Target, a DUF7736 domain-containing protein or one domain of it: MTKLNQQQCIILTGFTGILHGEFEWFHTDLETRLGREVQTSELGYPEFMEQCKALYEEDFNALMPD

Starting antibody Fv: VH: EVQLQESGPGLVQPSQSLSITCTVSGFSLTRFGVHWVRQSPGKGLEWLGVISANGIPNYNAAFISRLSISKDNSKSQVFFKMNSLQTNDTAIYFCVRIEYGEGRFDYWGQGTLVTVSA VL: DVLMTQTPLSLPVSLGDQASISCRSSQTLLNDFGDSSLEWYLQKPGQSPKLLIYKASNRASGVPDRFSGSGSGTDFTLKISRVEAADLGVYYCFQSLYRPMTFGGGTKLEIK

A model of the two together, with the target as the first chain:
């Protein structure tokens, strides 16, 4: 059985909004993609989580079967 | 190896537009925001703006009326355009990749000097 | 905009001395995670700025342990315990919490 690696967990968390792996992995990656700090208060807003989905969509699609 | 390199015009006349291309290697623009910073004798270091991994720019409000940042992910290029240059826009312009979190690294280009002179 | 005030503007030292540079922000830099979003950079002549310290007190990779950052909220200090020739240049503090992100005016570390 092959476990997801850290990058796959980050991509799944960002696209689905469901935590996979460590929150710190996702949080760090999200800040790097956005080019700013992301505060805890932002993570509670559905509109913001939709922006996260867009940030990860291309990488998520690349994980999917042909 | 991560690298960023700016390419600009060098000399620009007042009121003209500045265009700089940042070419990156060693990483994908789909996973990293890219920042722009300039350094001038009069104002030191100034953060100008960023383009996020999904292509959404954010600008320093002082520049928003004349600054545009865009990119082409397939070419690994970020484009910086600033209109209506004046002599006090003379500066070294840098593109920067900032990583966040533990073990943080920043990657700066070498910078490109832009001189605004009549 | 958050004003970042560095003191002194120039800091002459002898090699082997301790150096101390102050940075003060006009607004608190404490974020929701309890970290202060304050960075220190060194720019040597003819080079791009290089990150030394992030989140006020964490050394970036490859930065010697003679560099230490301290402070929280609005008052921050960078200390160099034993100045070497390679440490000479201009030091900048930088806040990354508020947009626009802003730099201090710089402190030139130079030989007496």
């Amino acid at each position: 059985m092959t476990k997801l690696n850290q990058q796959q967990c980050i991509i799944l968390t960002g696209f689905t909004g469901i935590l996979h792996g460590e929150f710190e992995w996702f949080h760090t990656d999200l800040e790097t993609r956005l080019g700013r700090e992301v505060q805890t208060s932002e993570l509670g807003y559905p509109e913001f989580m939709e922006q996260c989905k867009a940030l990860y969509e291309e990488d998520f699609n690349a994980l999917m079967p042909d | 190896e991560v690298q960023l390199q700016e390419s600009g015009p060098g000399l620009v006349q007042p009121s003209q537009s500045l265009s700089i291309t940042c070419t990156v290697s060693g990483f994908s623009l789909t996973r990293f925001g890219v920042h722009w910073v300039r350094q001038s004798p009069g104002k030191g270091l100034e953060w100008l703006g960023v383009i996020s991994a999904n292509g959404i720019p954010n600008y320093n409000a002082a520049f928003i009326s004349r600054l545009s940042i865009s990119k082409d992910n397939s070419k690994s290029q970020v484009f910086f355009k600033m209109n209506s240059l004046q002599t006090n826009d003379t500066a070294i312009y840098f593109c920067v990749r900032i990583e966040y979190g533990e073990g943080r690294f920043d990657y700066w280009g070498q910078g490109t000097l832009v001189t605004v002179s009549a | 905009d958050v004003l970042m005030t560095q003191t002194p503007l120039s800091l002459p030292v002898s090699l082997g001395d301790q150096a101390s540079i102050s940075c003060r922000s006009s607004q608190t830099l404490l974020n929701d995670f309890g970290d202060s979003s304050l960075e220190w950079y060194l720019q040597k002549p003819g080079q791009s700025p290089k990150l030394l310290i992030y989140k006020a007190s964490n050394r970036a990779s490859g930065v010697p342990d003679r560099f230490s950052g301290s402070g929280s909220g609005t008052d921050f200090t960078l200390k160099i315990s034993r100045v070497e020739a390679a440490d000479l240049g201009v030091y900048y503090c930088f806040q990354s919490l508020y947009r626009p992100m802003t730099f201090g005016g710089g402190t030139k570390l130079e030989i007496k």

The site centres on the target's Gly35–Gln39 loop and the helical residues flanking it, from Glu24 to Ser41, with Leu55 and Asp59 nearby. Binder residues are marked VH or VL and numbered sequentially along each chain; unmarked residues are the target's. All structures and outcomes come from comparing computed interfaces, not from measurement.

## VH 54

Is predicted binding worse or better with threonine in place of VH Asn54?

Result: Worse. Asn54, in CDR-H2, rests against Leu55, and branched threonine may fit there less well. The variant has no reliable pose to check this against.

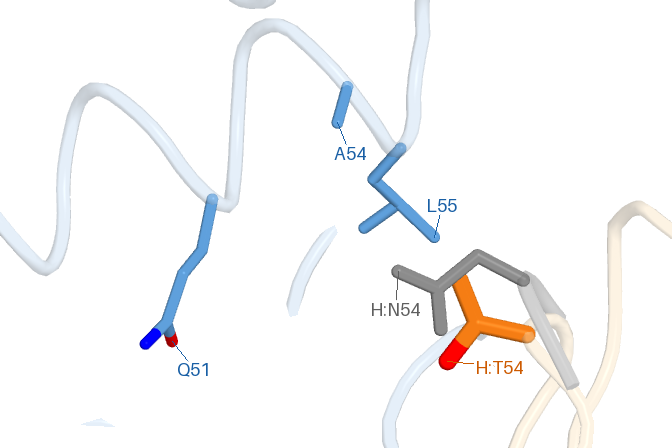
Threonine in place of VH Asn54 near Ala54 and Leu55, with the old side chain gray, the new one orange and target residues blue. In every panel, a dashed line is a polar contact in that particular model; the text counts only contacts that most of the models share.

## VH 33

Would phenylalanine in place of VH Gly33 be predicted to mature affinity?

Result: No, predicted affinity erodes sharply. Gly33, in CDR-H1, makes backbone-to-backbone hydrogen bonds with Thr32 and Arg33. So close an approach probably leaves no room for a ring, and the variant cannot be placed confidently.

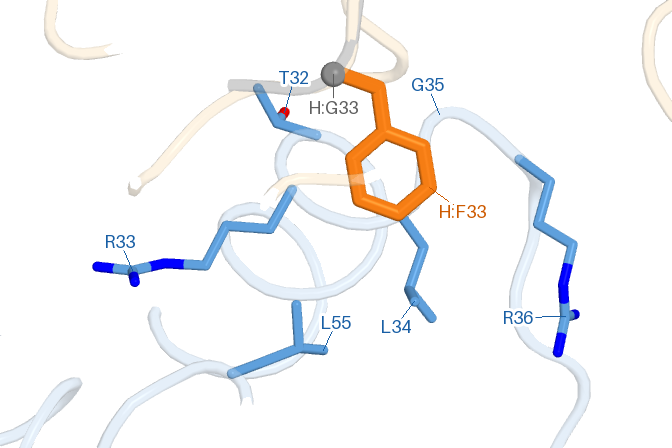
Phenylalanine in place of VH Gly33, laid onto the earlier pose beside Thr32–Arg36.

## VH 100

Does histidine in place of VH Tyr100 strengthen predicted binding?

Result: No, it weakens. Tyr100, in CDR-H3, packs against Glu31, Thr32, Gly35 and Arg36, and hydrogen-bonds with Thr32 and the Gly35 backbone. Histidine keeps only the Glu31 contact, apparently too small to span the patch. A new hydrogen bond from VL Ser96 to Glu37 does not compensate.

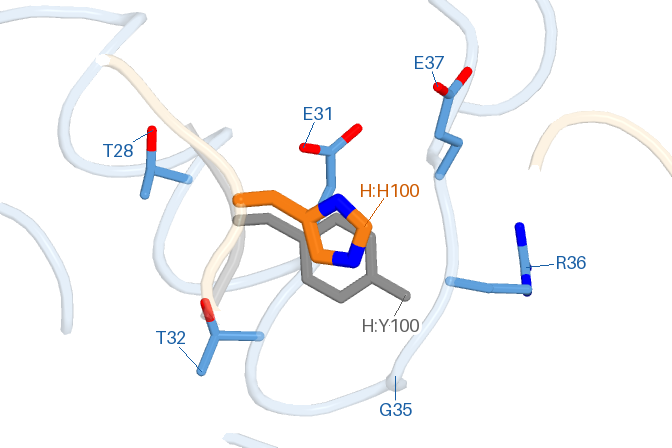
Histidine in place of VH Tyr100, with Glu31, Thr32, Gly35 and Arg36.

## VH 50 and VL 97

How do glutamate in place of VH Val50 and phenylalanine in place of VL Leu97 affect the modelled bound state?

Result: It is greatly destabilised. Val50 only grazes Leu34 and Gly35, as Leu97 does Glu37 and Gln39. A buried charge or an oversized ring could be responsible, but the changes come together and yield no dependable pose.

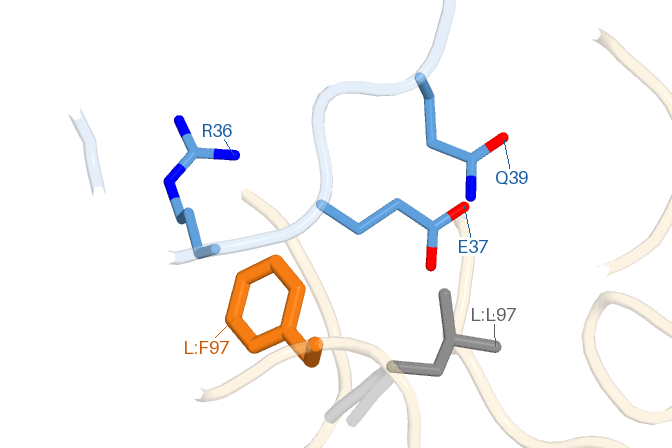
Phenylalanine in place of VL Leu97 near Arg36, Glu37 and Gln39.

## VH 31

Is predicted binding worse or better with glutamate in place of VH Arg31?

Result: Far worse. Arg31, in CDR-H1, forms a salt bridge with Asp59, though it also lies near the positive Arg33. Reversing its charge probably trades that bridge for repulsion, and no convincing pose remains.

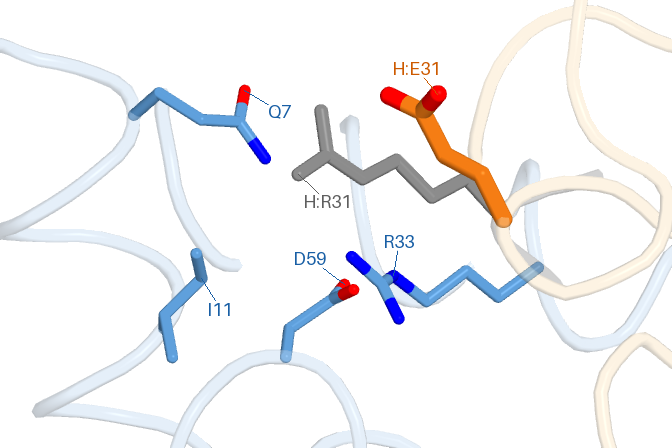
Glutamate in place of VH Arg31, laid onto the earlier pose near Arg33 and Asp59.

## VL 32

Would tyrosine in place of VL Asp32 be predicted to mature affinity?

Result: No, predicted affinity falls. Asp32, in CDR-L1, lies against Gln39, bonds to it through its backbone, and hydrogen-bonds with Thr40. The variant's pose is uncertain, but a bulky ring plausibly disrupts this compact polar fit.

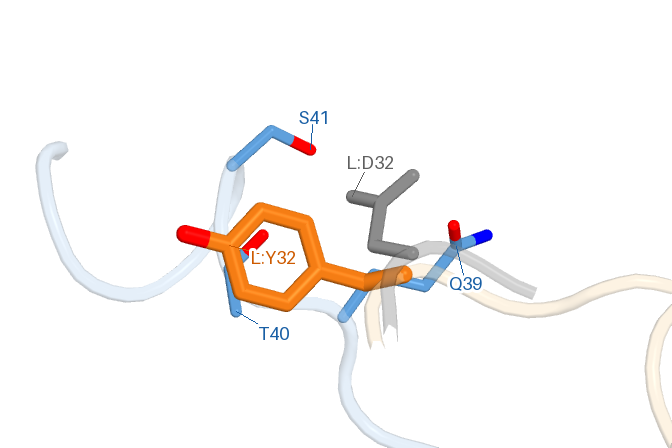
Tyrosine in place of VL Asp32, laid onto the earlier pose beside Gln39, Thr40 and Ser41.

## VH 31 and VH 98

Do aspartate in place of VH Arg31 and leucine in place of VH Ile98 strengthen predicted binding?

Result: No, it weakens greatly. Aspartate, like glutamate, cannot form the salt bridge with Asp59, which may be explanation enough. Ile98 only brushes Thr32, but with no trustworthy pose and no separate test, leucine's share is unknown.

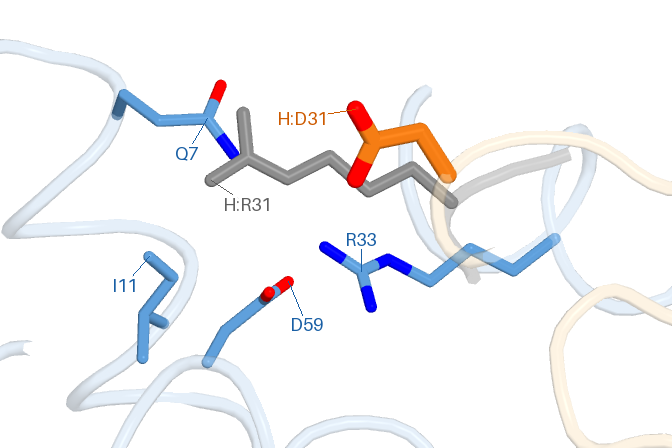
Aspartate in place of VH Arg31, laid onto the earlier pose near Arg33 and Asp59.

## VH 102

How does proline in place of VH Glu102 affect the modelled bound state?

Result: It is stabilised. Glu102, in CDR-H3, sits near the similarly negative Glu24. Proline touches Glu24 and Thr28 only lightly, so the gain probably reflects relief of repulsion, perhaps with a stiffer loop. Proline enters the working design.

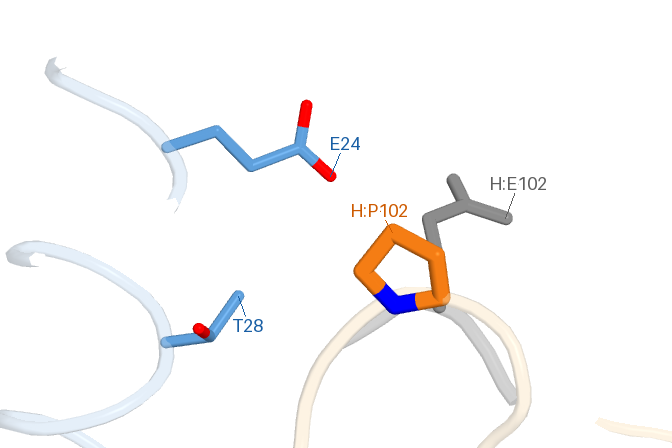
Proline in place of VH Glu102 near Glu24 and Thr28.

## VH 52 and VH 102

Is predicted binding worse or better with arginine in place of VH Ser52 and glutamate in place of VH Pro102?

Result: Far worse. Glutamate restores the negative charge near Glu24, while long, positive arginine replaces a serine tucked against Leu34, between Arg33 and Arg36. The starting design docks with Glu102 and this variant finds no secure pose, suggesting that arginine adds crowding or repulsion of its own.

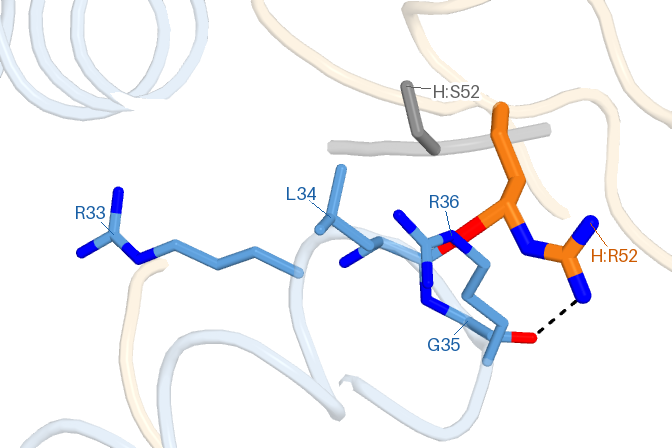
Arginine in place of VH Ser52 beside Arg33–Arg36.

## VL 33

Would methionine in place of VL Phe33 be predicted to mature affinity?

Result: Yes, predicted affinity rises. Phe33, in CDR-L1, packs against Phe23, His27, Gln39 and Thr40. Methionine keeps only Thr40, while VH Arg104 gains a salt bridge with Glu37. A flexible side chain may let the interface settle better, though the reduced packing leaves the cause unclear. Methionine is kept.

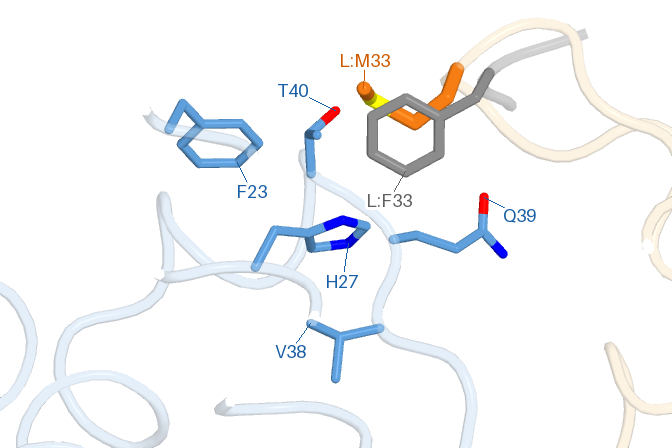
Methionine in place of VL Phe33 near Phe23, His27, Gln39 and Thr40.

## VL 97

Does valine in place of VL Leu97 strengthen predicted binding?

Result: No, it about matches the working design. Leu97, in CDR-L3, now packs against Gln39, whereas shorter valine only skims Glu37 and Gln39. VH Pro102 settles against Glu24, possibly offsetting the loss. Leucine stays.

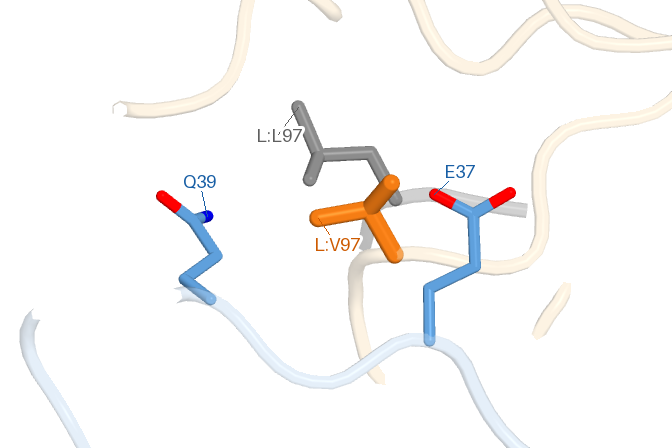
Valine in place of VL Leu97 near Glu37 and Gln39.

## VH 32

How does tryptophan in place of VH Phe32 affect the modelled bound state?

Result: It is destabilised. Both rings pack against Thr32, so the extra bulk in CDR-H1 finds no new partner. The salt bridge from VH Arg104 to Glu37 disappears, which may signal a shifted fit.

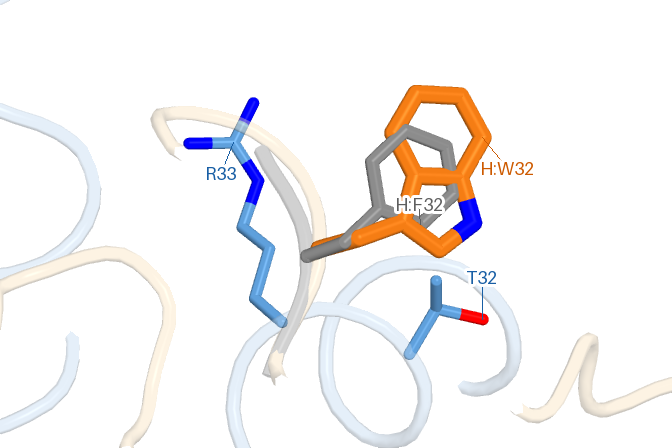
Tryptophan in place of VH Phe32 beside Thr32 and Arg33.

## VH 33 again

Is predicted binding worse or better with lysine in place of VH Gly33?

Result: Far worse. Like phenylalanine, lysine gives no credible pose. Two such different side chains faring alike suggests that the backbone pairing with Thr32 and Arg33 needs the space glycine leaves.

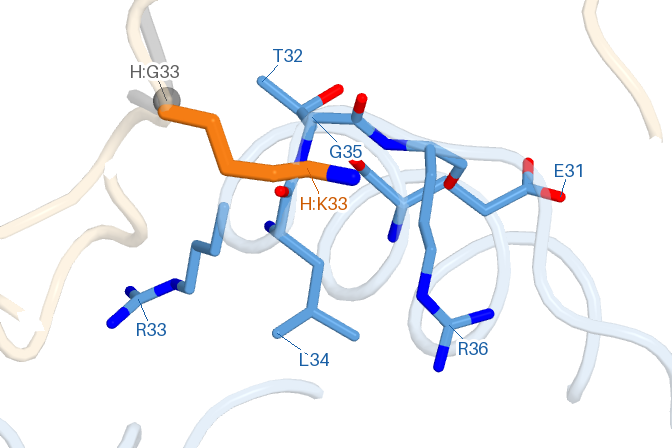
Lysine in place of VH Gly33, laid onto the earlier pose beside Glu31–Arg36.

## VL 96

Would glycine in place of VL Ser96 be predicted to mature affinity?

Result: Yes, predicted affinity improves. The contacts do not explain why: either residue, in CDR-L3, makes only slight contact with Glu37. The VH Arg104 salt bridge is lost here too, so it appears dispensable. Glycine joins the working design.

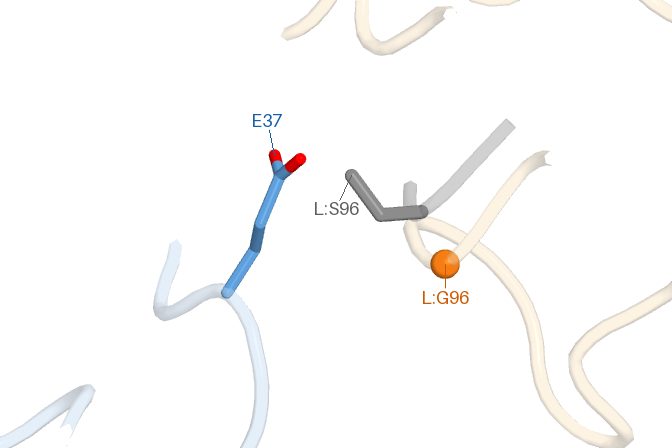
Glycine in place of VL Ser96 near Glu37.

## VH 52 and VL 99

Do threonine in place of VH Ser52 and tyrosine in place of VL Arg99 strengthen predicted binding?

Result: Yes, it strengthens. Threonine keeps serine's packing against Leu34 and adds a methyl group. In CDR-L3, tyrosine swaps a like-charge encounter with Arg36 for packing against it, a pairing that suits aromatic rings. VL Asn31 also gains contact with Gln39. Both changes are kept, and neither can be credited alone.

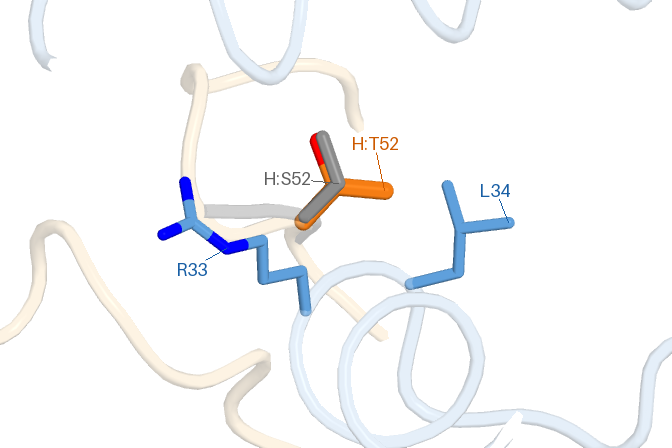
Threonine in place of VH Ser52 beside Arg33 and Leu34.

## What the target wants

The best design overall carries VH Thr52 and Pro102 with VL Met33, Gly96 and Tyr99: VH: EVQLQESGPGLVQPSQSLSITCTVSGFSLTRFGVHWVRQSPGKGLEWLGVITANGIPNYNAAFISRLSISKDNSKSQVFFKMNSLQTNDTAIYFCVRIEYGPGRFDYWGQGTLVTVSA VL: DVLMTQTPLSLPVSLGDQASISCRSSQTLLNDMGDSSLEWYLQKPGQSPKLLIYKASNRASGVPDRFSGSGSGTDFTLKISRVEAADLGVYYCFQGLYYPMTFGGGTKLEIK

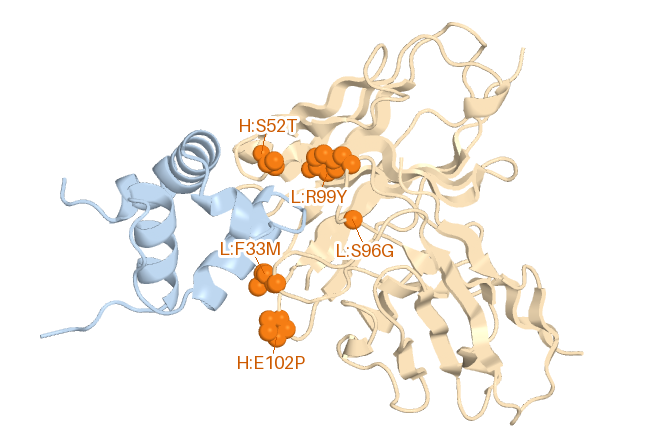
The final complex, with the target pale blue, the binder pale orange and side chains that differ from the start as orange spheres.

This design has a confidently modelled interface and is predicted to bind far better than the start.

On VH, the predictions favor Gly33, which, like Ala53, pairs with the target's backbone, and Tyr100 spanning Glu31, Thr32, Gly35 and Arg36. They also favor positive Arg31 facing Asp59, Phe32 against Thr32, a small residue at 52 against Leu34, Asn54 against Leu55, and uncharged Pro102 near Glu24.

On VL, they favor compact, polar Asp32 along Gln39–Ser41, flexible Met33 against His27 and Thr40, and glycine at 96. Leucine and valine serve about equally at 97. Tyr99 joins Met101 against Arg36, though its support comes from a paired change.

The predictions disfavor added bulk at VH 32, VH 33 and VL 32, a smaller ring at VH 100, and negative side chains facing Asp59 or Glu24. Positive side chains near Arg36 are probably best avoided too.